# Fitting a nanobody to a bacterial monooxygenase

Let's begin with a tryptophan. It sits on a helix of our target, an antibiotic biosynthesis monooxygenase from Bacteroidota, with hydrophobic and polar residues around it. Our binder is a 112-residue nanobody, and a script chooses its mutations. Every structure and every change in binding here is computed, and none is measured at the bench.

Here is the target: MKKLTIVAKLKAQKGKESETRKALEALIPITLKEEGCLEYRLHVNTDNEGEFMFYENWTSHDLWQKHMNNTHLQDFVAKMDQFVDGDIDLSTWFEG

And here is the starting nanobody: EVQLVESGGGLVQAGGSLRLSCVASGITIENLTMAWYRQPPGNERDWVATIGVRWKLYADSVKGRFTVSRDNAKNTLYLQMNSLEPEDTATYYCWDPLHDIWGQGTLVTVSS

Backbone model:
């Protein structure tokens, strides 16, 4: 029906900003090839280099949920305790 | 063999609460993204809630009333449903997107 927009925000642990950025960047080329992925772009907060935001667009909610279980995401999830601080702030949007 | 078995449904009056369970076997759900959907009688299946690692999402119609959670030791996904309304009447399903596996469903009927 409508494309789904995802905004996902993550914070790096202190001293882990570069490692976190590299891990997030590694997700991009693989995710862009996945079924349903229309856009997948990493942003860095202007005031805090350790705060990151993914802006994503998907053809469906279901394909985005499947993406979250693909191997590259599972590998990232398995390492998050080493460099990500706290919970992921995730929201979904439709174009207005 | 991967299986998901929902339970906890039943008849409840508006304003009441229920907790649904989804017991998984053949997989470990600890680091998986898992979801709850519901199908109202005569209608299409609607997304309810999704849980991932360090994040949760809810449909607008259930925000503030429903909570998704999991118990990794019991390999079980939960949906706590509070302040139930007649519009919440549906068969509720848990879904494993990785294997594209659904449970059999558990019926929730909310009477006015």
């Amino acid at each position: 029906m409508k494309k789904l927009t995802i905004v996902a925000k993550l914070k790096a642990q202190k001293g882990k900003e570069s490692e976190t950025r590299k891990a997030l960047e590694a997700l991009i080329p693989i995710t862009l090839k996945e079924e349903g992925c229309l856009e997948y772009r990493l942003h860095v907060n202007t005031d805090n280099e350790g705060e990151f935001m993914f802006y994503e667009n998907w053809t469906s909610h279901d394909l985005w949920q499947k993406h979250m279980n693909n191997t590259h995401l599972q590998d990232f999830v398995a390492k998050m305790d080493q460099f990500v601080d706290g919970d992921i702030d995730l929201s979904t949007w439709f174009e207005g | 063999e991967v299986q998901l078995v929902e339970s906890g449904g039943g008849l409840v009056q508006a304003g009441g609460s229920l907790r649904l369970s989804c017991v998984a076997s053949g997989i470990t759900i600890e680091n998986l993204t898992m979801a709850w959907y519901r199908q109202p009688p005569g209608n299409e299946r609607d997304w309810v809630a999704t849980i991932g690692v360090r994040w949760k999402l809810y449909a607008d119609s259930v925000k503030g009333r429903f909570t998704v959670s999991r118990d990794n030791a019991k390999n079980t996904l939960y949906l706590q449903m509070n302040s139930l309304e007649p519009e919440d009447t549906a068969t509720y399903y848990c879904w494993d997107p990785l294997h594209d596996i659904w449970g059999q469903g558990t019926l929730v009927t909310v009477s006015s």

We number each chain sequentially, without an antibody scheme, so our tryptophan is W64. The nanobody's CDR2 loop covers it, along with target M68, V77, M80, I88 and L90. CDR1, CDR3 and the framework meet the helix's polar residues, including D62, Q65, K66 and N69. Each mutant is built on the running best, initially this design, and compared with it.

## L32T and V53D

Once L32T and V53D are in the sequence, predicted affinity is far lower. Position 32 in CDR1 still grazes target N69 and Q74, and position 53 in CDR2 still rests on V77 and M80. That puts a carboxylate against hydrophobic side chains, which is probably costly. We keep the starting design.

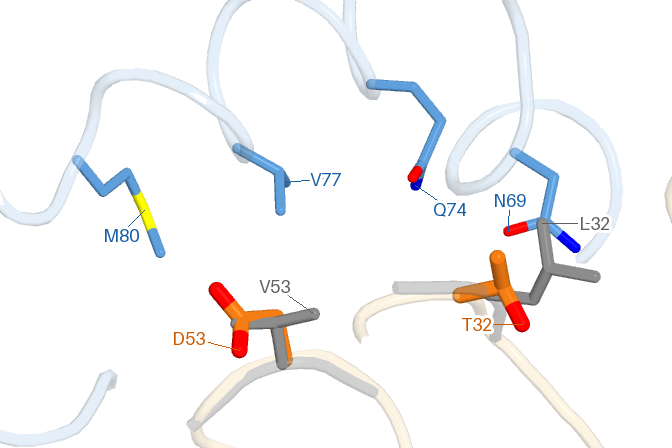
L32T and V53D beside target N69, Q74, V77 and M80, with old side chains gray, new ones orange and target residues blue. In every panel, a dashed line is a polar contact in that particular model; the text follows the consensus of the predictions, so the two can differ.

## T33P and D100N

Within the binder, T33P and D100N sharply decrease modelled affinity. In CDR1, T33 lies against target M68 and makes a backbone hydrogen bond to N69, while D100 in CDR3 only brushes K66. The mutant cannot be placed reliably. Proline lacks an amide hydrogen and restricts the backbone, so it may disturb that arrangement.

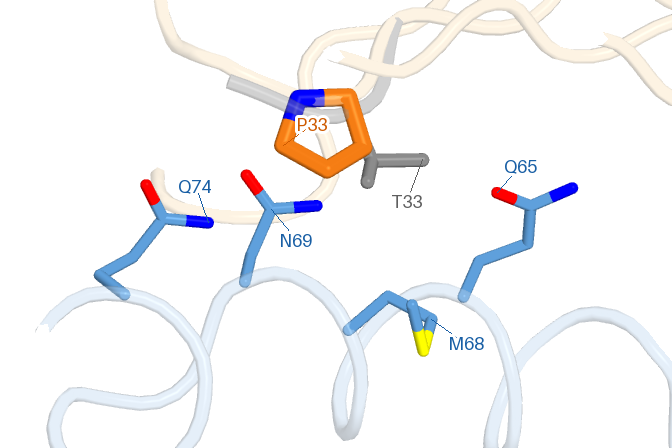
T33P with target Q65, M68, N69 and Q74.

## L32V and W55S

For L32V with W55S, the computed binding outlook is strongly negative, and no dependable complex emerges. Binder L32 hardly touches the target, but W55 nestles among W64, M68, I88 and L90. A small, polar serine would presumably leave that greasy surface uncovered.

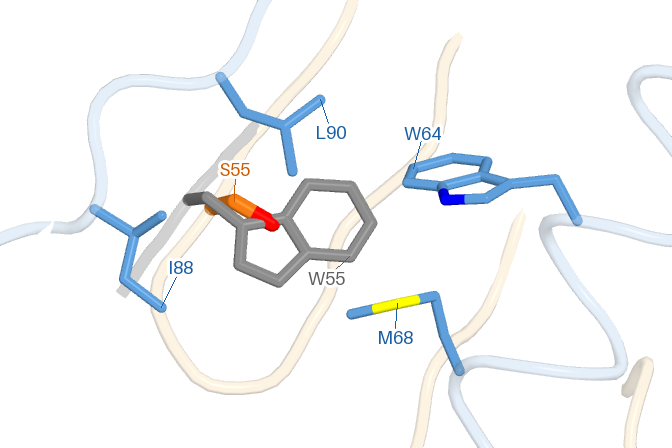
W55S, laid onto the earlier design's pose, with target W64, M68, I88 and L90.

## R54S and P97W

Carrying R54S and P97W, the binder is predicted to interact far more weakly than the running best. Its R54 forms a salt bridge with target D81 and hydrogen bonds to the backbone of V84, G86 and I88. In CDR3, P97 sits against target Q65 and K66. Serine lacks arginine's reach and tryptophan may crowd the helix, but without a trustworthy pose we can't separate those effects.

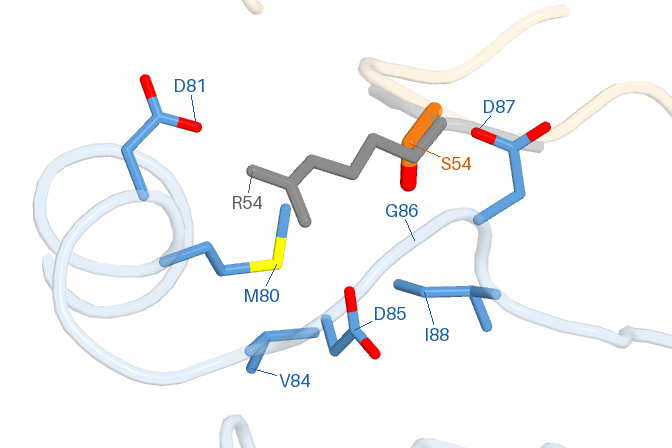
R54S, overlaid on the earlier design's pose, with target M80, D81 and V84 through I88.

## N31R and P97I

If we introduce N31R and P97I, we expect weaker binding. In CDR1, R31 keeps target V77 and adds A78, while I97 retains proline's partners. Nearby, though, binder W95 loses its contact with Q65, so perhaps replacing the rigid proline shifts CDR3.

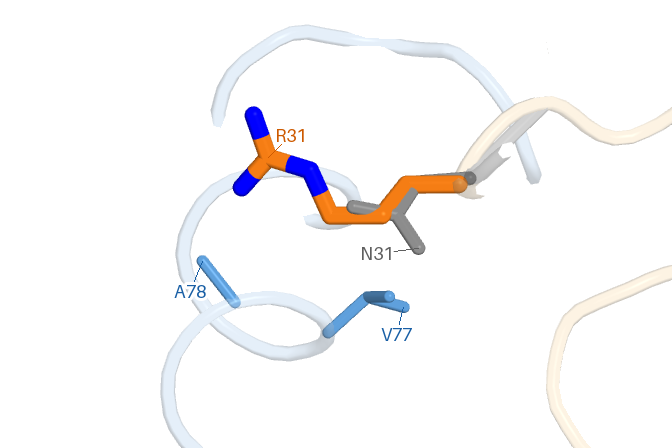
N31R beside target V77 and A78.

## T33L and D100W

With T33L and D100W in place, computed affinity falls. L33 keeps threonine's contacts and adds target W64 and Q65, and W100 reaches D62. Yet binder T50, L57 and W95 stop packing against Q65, T92 and D62, respectively. The extra bulk seems to gain contacts at its neighbours' expense.

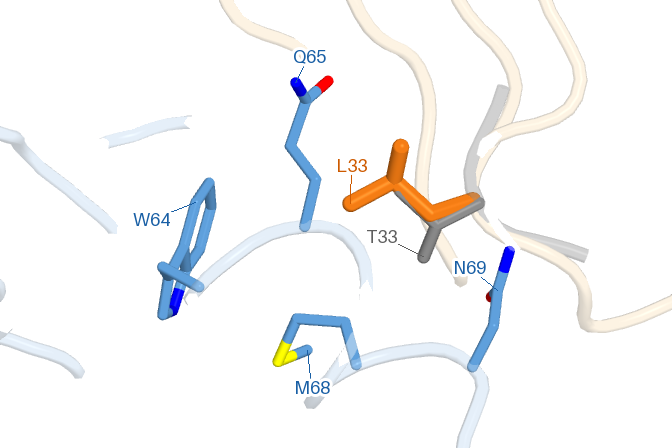
T33L among target W64, Q65, M68 and N69.

## T33S and A35F

Together, T33S and A35F greatly reduce the binder's predicted affinity, leaving its placement uncertain. Serine removes a methyl group from the residue facing target M68. A35, also in CDR1, just skims target Q65, and there may be no room there for a phenyl ring.

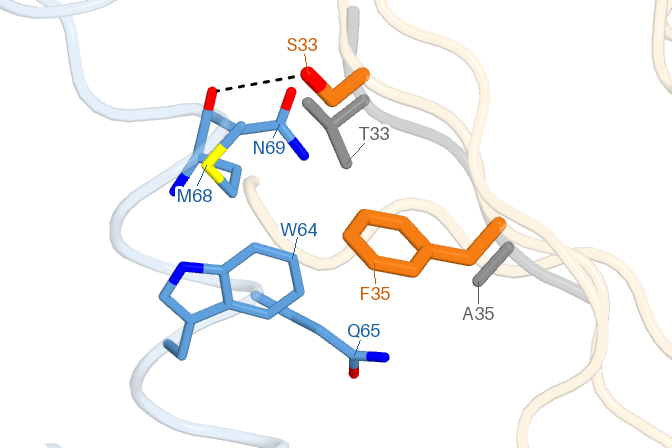
T33S and A35F with target W64, Q65, M68 and N69.

## L32P and L57A

The modelled binding outlook for L32P with L57A is very poor, with no convincing pose. Binder L32 is peripheral, whereas L57 in CDR2 spans target W64 and the strand residues L90 and T92. Alanine is probably too short for that job, though we can't isolate its effect from the proline's.

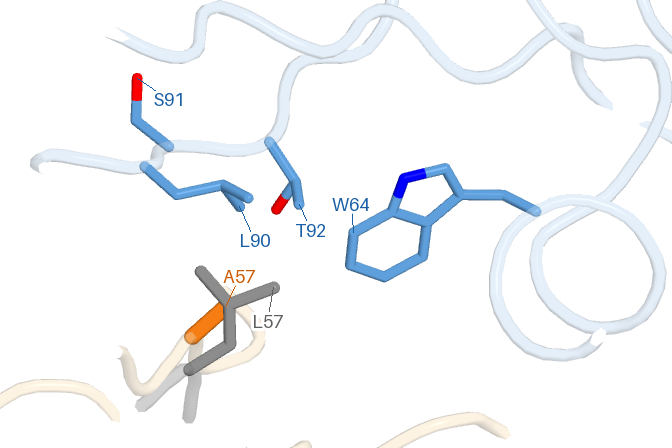
L57A facing target W64, L90, S91 and T92.

## T50V and L57H

Carrying T50V and L57H, the binder forms a weaker predicted interaction than the running best. In CDR2, valine still touches target Q65 but cannot hydrogen-bond to it. H57 lies along the target strand and bonds to T92, giving up W64. Binder N31 and R54 also lose their packing on V77 and D87. Apparently the new bond doesn't repay these losses.

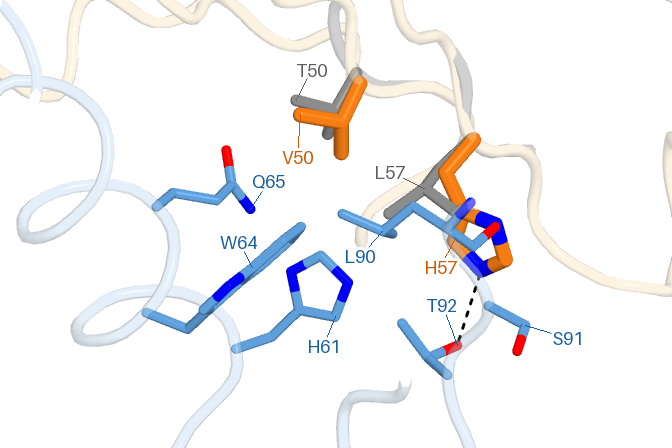
T50V and L57H with target H61, W64, Q65 and L90 through T92.

## A35S and L98K

If we make A35S and L98K, the nanobody is expected to bind more strongly. Serine's small hydroxyl forms a hydrogen bond to target Q65, while binder T50 lets go of that residue. In CDR3, K98 leans on target N69 just as leucine does. The new bond is a plausible explanation, but the mutations arrive together, and both enter the running best.

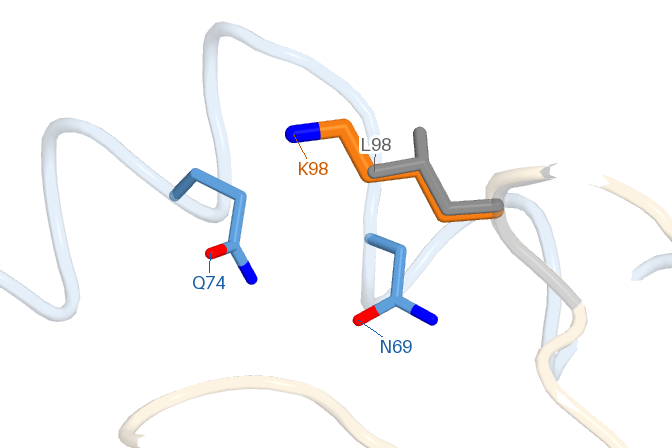
L98K near target N69 and Q74.

## R54F and W55F

Once R54F and W55F are in, predicted affinity rises. Arginine's salt bridge and hydrogen bonds disappear, and F54 settles among target M68, V77, M80, I88 and L90. The smaller F55 keeps W64 and M68, leaving I88 and L90 to its neighbour. Binder T50 regains contact with Q65, while N31 leaves V77 and V53 leaves M80. The paired rings seem to suit this hydrophobic patch well enough to outweigh the lost polar bonds. We carry both forward.

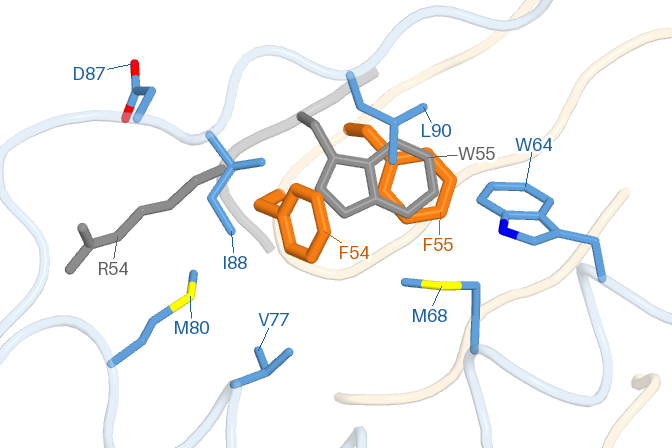
R54F and W55F with target W64, M68, V77, M80, D87, I88 and L90.

## N31T and L32P

Within CDR1, N31T and L32P increase computed affinity. In the running best, N31 has a backbone hydrogen bond to target Q74, whereas T31 merely grazes N69. Meanwhile P32 presses against Q74, which leucine only brushes, and may also stiffen the loop. We keep both. Notice that L32P also appears in the rejected L57A mutant, so a poor pair needn't condemn each member.

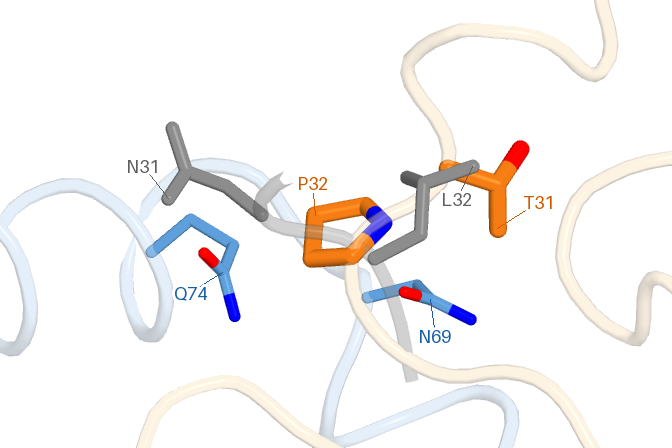
N31T and L32P beside target N69 and Q74.

## S35A and F55I

For S35A with F55I, the predicted binding outlook is heavily negative. Returning to alanine removes serine's bond to target Q65, although binder T50 picks one up. I55 holds W64 but trades M68 for L90. Losing the hydroxyl, the flat ring or both could explain the drop, and the running best stands.

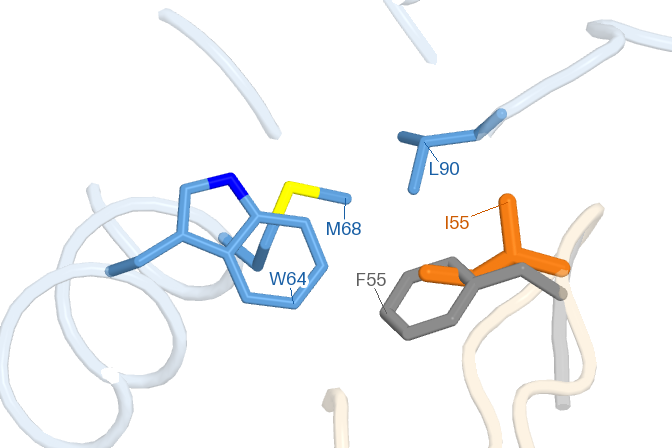
F55I against target W64, M68 and L90.

## S35N and F54Y

Bearing S35N and F54Y, the binder has a far weaker modelled interaction than the running best, and no reliable pose. Asparagine may be too large for serine's spot beside target Q65, and tyrosine would bring a hydroxyl into the hydrophobic surroundings of binder F54.

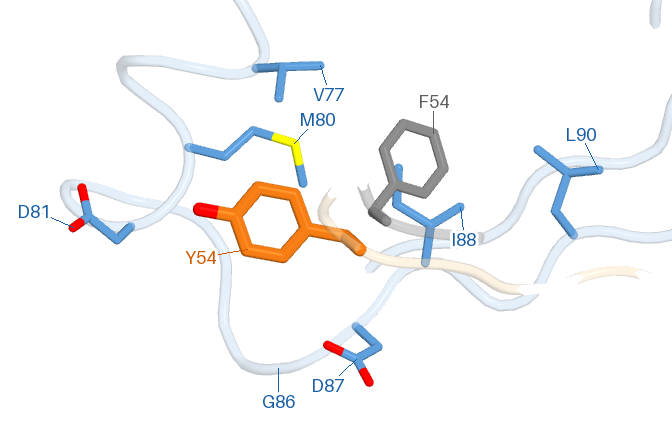
F54Y with target V77, M80, D81, G86, D87, I88 and L90.

## T33V and T50E

If the binder takes on T33V and T50E, it is predicted to bind less strongly. V33 preserves the contact with target M68 and the backbone bond to N69. E50 hydrogen-bonds to target H61 and Q65, which T50 now scarcely reaches, while binder L57 loses T92. These contacts don't readily explain the decline, though partly burying a charge could contribute.

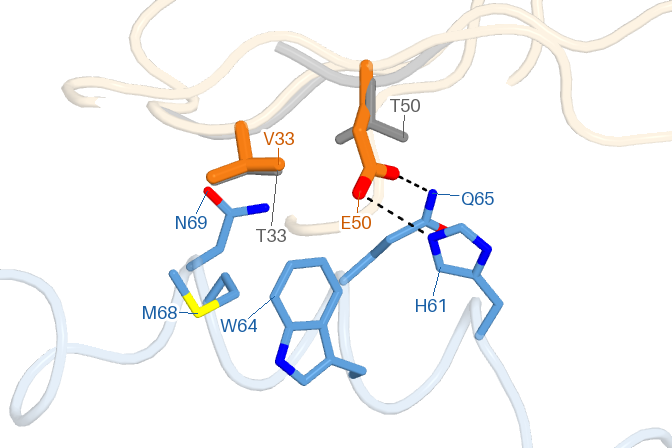
T33V and T50E with target H61, W64, Q65, M68 and N69.

## F55Y and L57V

With F55Y and L57V in the sequence, expected affinity is much lower. Y55 keeps target W64 and M68 and adds L90, but V57 loses W64 and L90, retaining only T92. Valine's shorter reach is a reasonable suspect, though tyrosine's hydroxyl may carry its own cost.

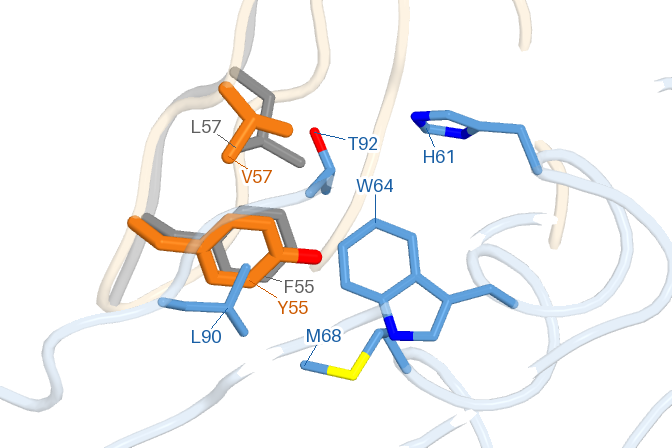
F55Y and L57V among target H61, W64, M68, L90 and T92.

## F54I and P97A

Within the binder, F54I and P97A cut predicted affinity steeply, and the complex has no credible arrangement. Isoleucine may not fill the ring's space between target M68, M80 and L90. Alanine may loosen CDR3, where P97 rests on target Q65 and K66 and now makes a backbone hydrogen bond to K66.

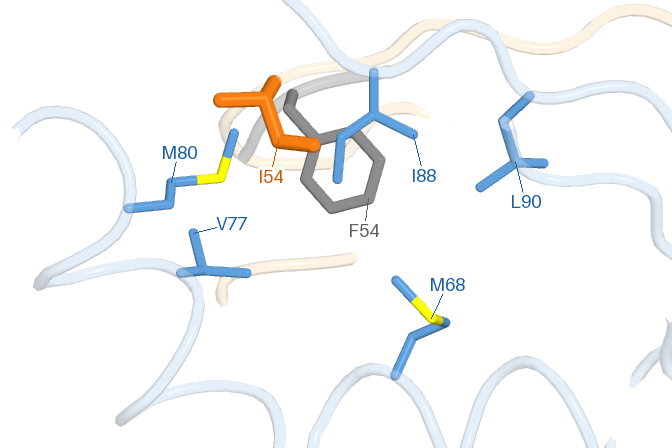
F54I with target M68, V77, M80, I88 and L90.

## V53I and D100R

The computed binding outlook for V53I with D100R is deeply unfavorable. Isoleucine adds bulk where binder V53 meets target V77, and arginine puts a positive charge near target K66. Crowding and repulsion are both possible, but the pose is too uncertain to tell.

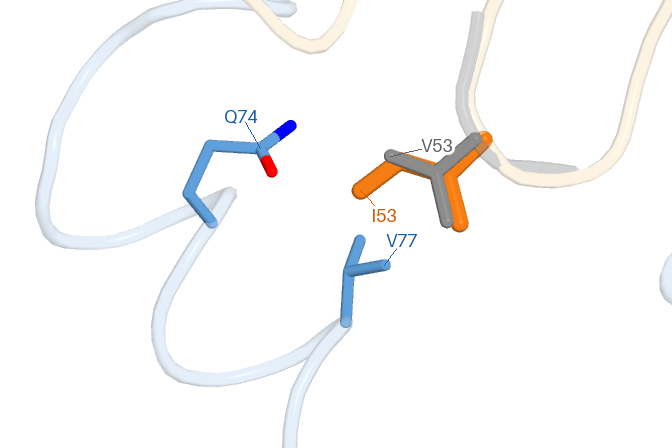
V53I, superimposed on the earlier design's pose, with target Q74 and V77.

## N31T, L32P, A35S, R54F, W55F and L98K together

Our best design overall carries these six mutations. It is predicted to bind far better than the start, with a confidently modelled interface.

Here is its sequence: EVQLVESGGGLVQAGGSLRLSCVASGITIETPTMSWYRQPPGNERDWVATIGVFFKLYADSVKGRFTVSRDNAKNTLYLQMNSLEPEDTATYYCWDPKHDIWGQGTLVTVSS

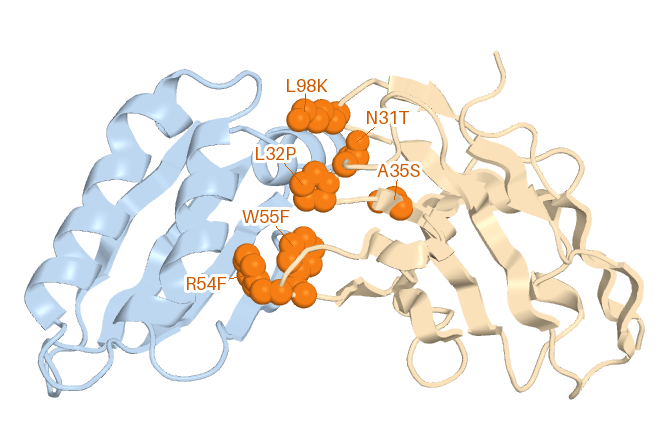
The whole final complex, with the target pale blue, the binder pale orange and side chains that differ from the start as orange spheres.

So what does this target want? The predictions favor a hydrophobic CDR2, with phenylalanines at 54 and 55 over the patch around target W64, M68 and M80, valine at 53 against V77, and leucine at 57 reaching from W64 to the strand.

Along the polar part of the site, they favor a close fit from small side chains. Binder S35 bonds to target Q65, T33 meets M68 and N69, and prolines at 32 and 97 rest on Q74 and K66. Binder K98 adds contact with N69, while Y37, W47 and W95, never varied here, cover target H61, D62 and Q65.

Every mutant pairs two mutations, so our cautions are inferences. The predictions argue against a charge at binder position 50 or 53, extra bulk at 33 or 35, a shorter side chain at 57, and replacing P97. At 54 and 55, they favor keeping both rings and leaving them free of hydroxyls.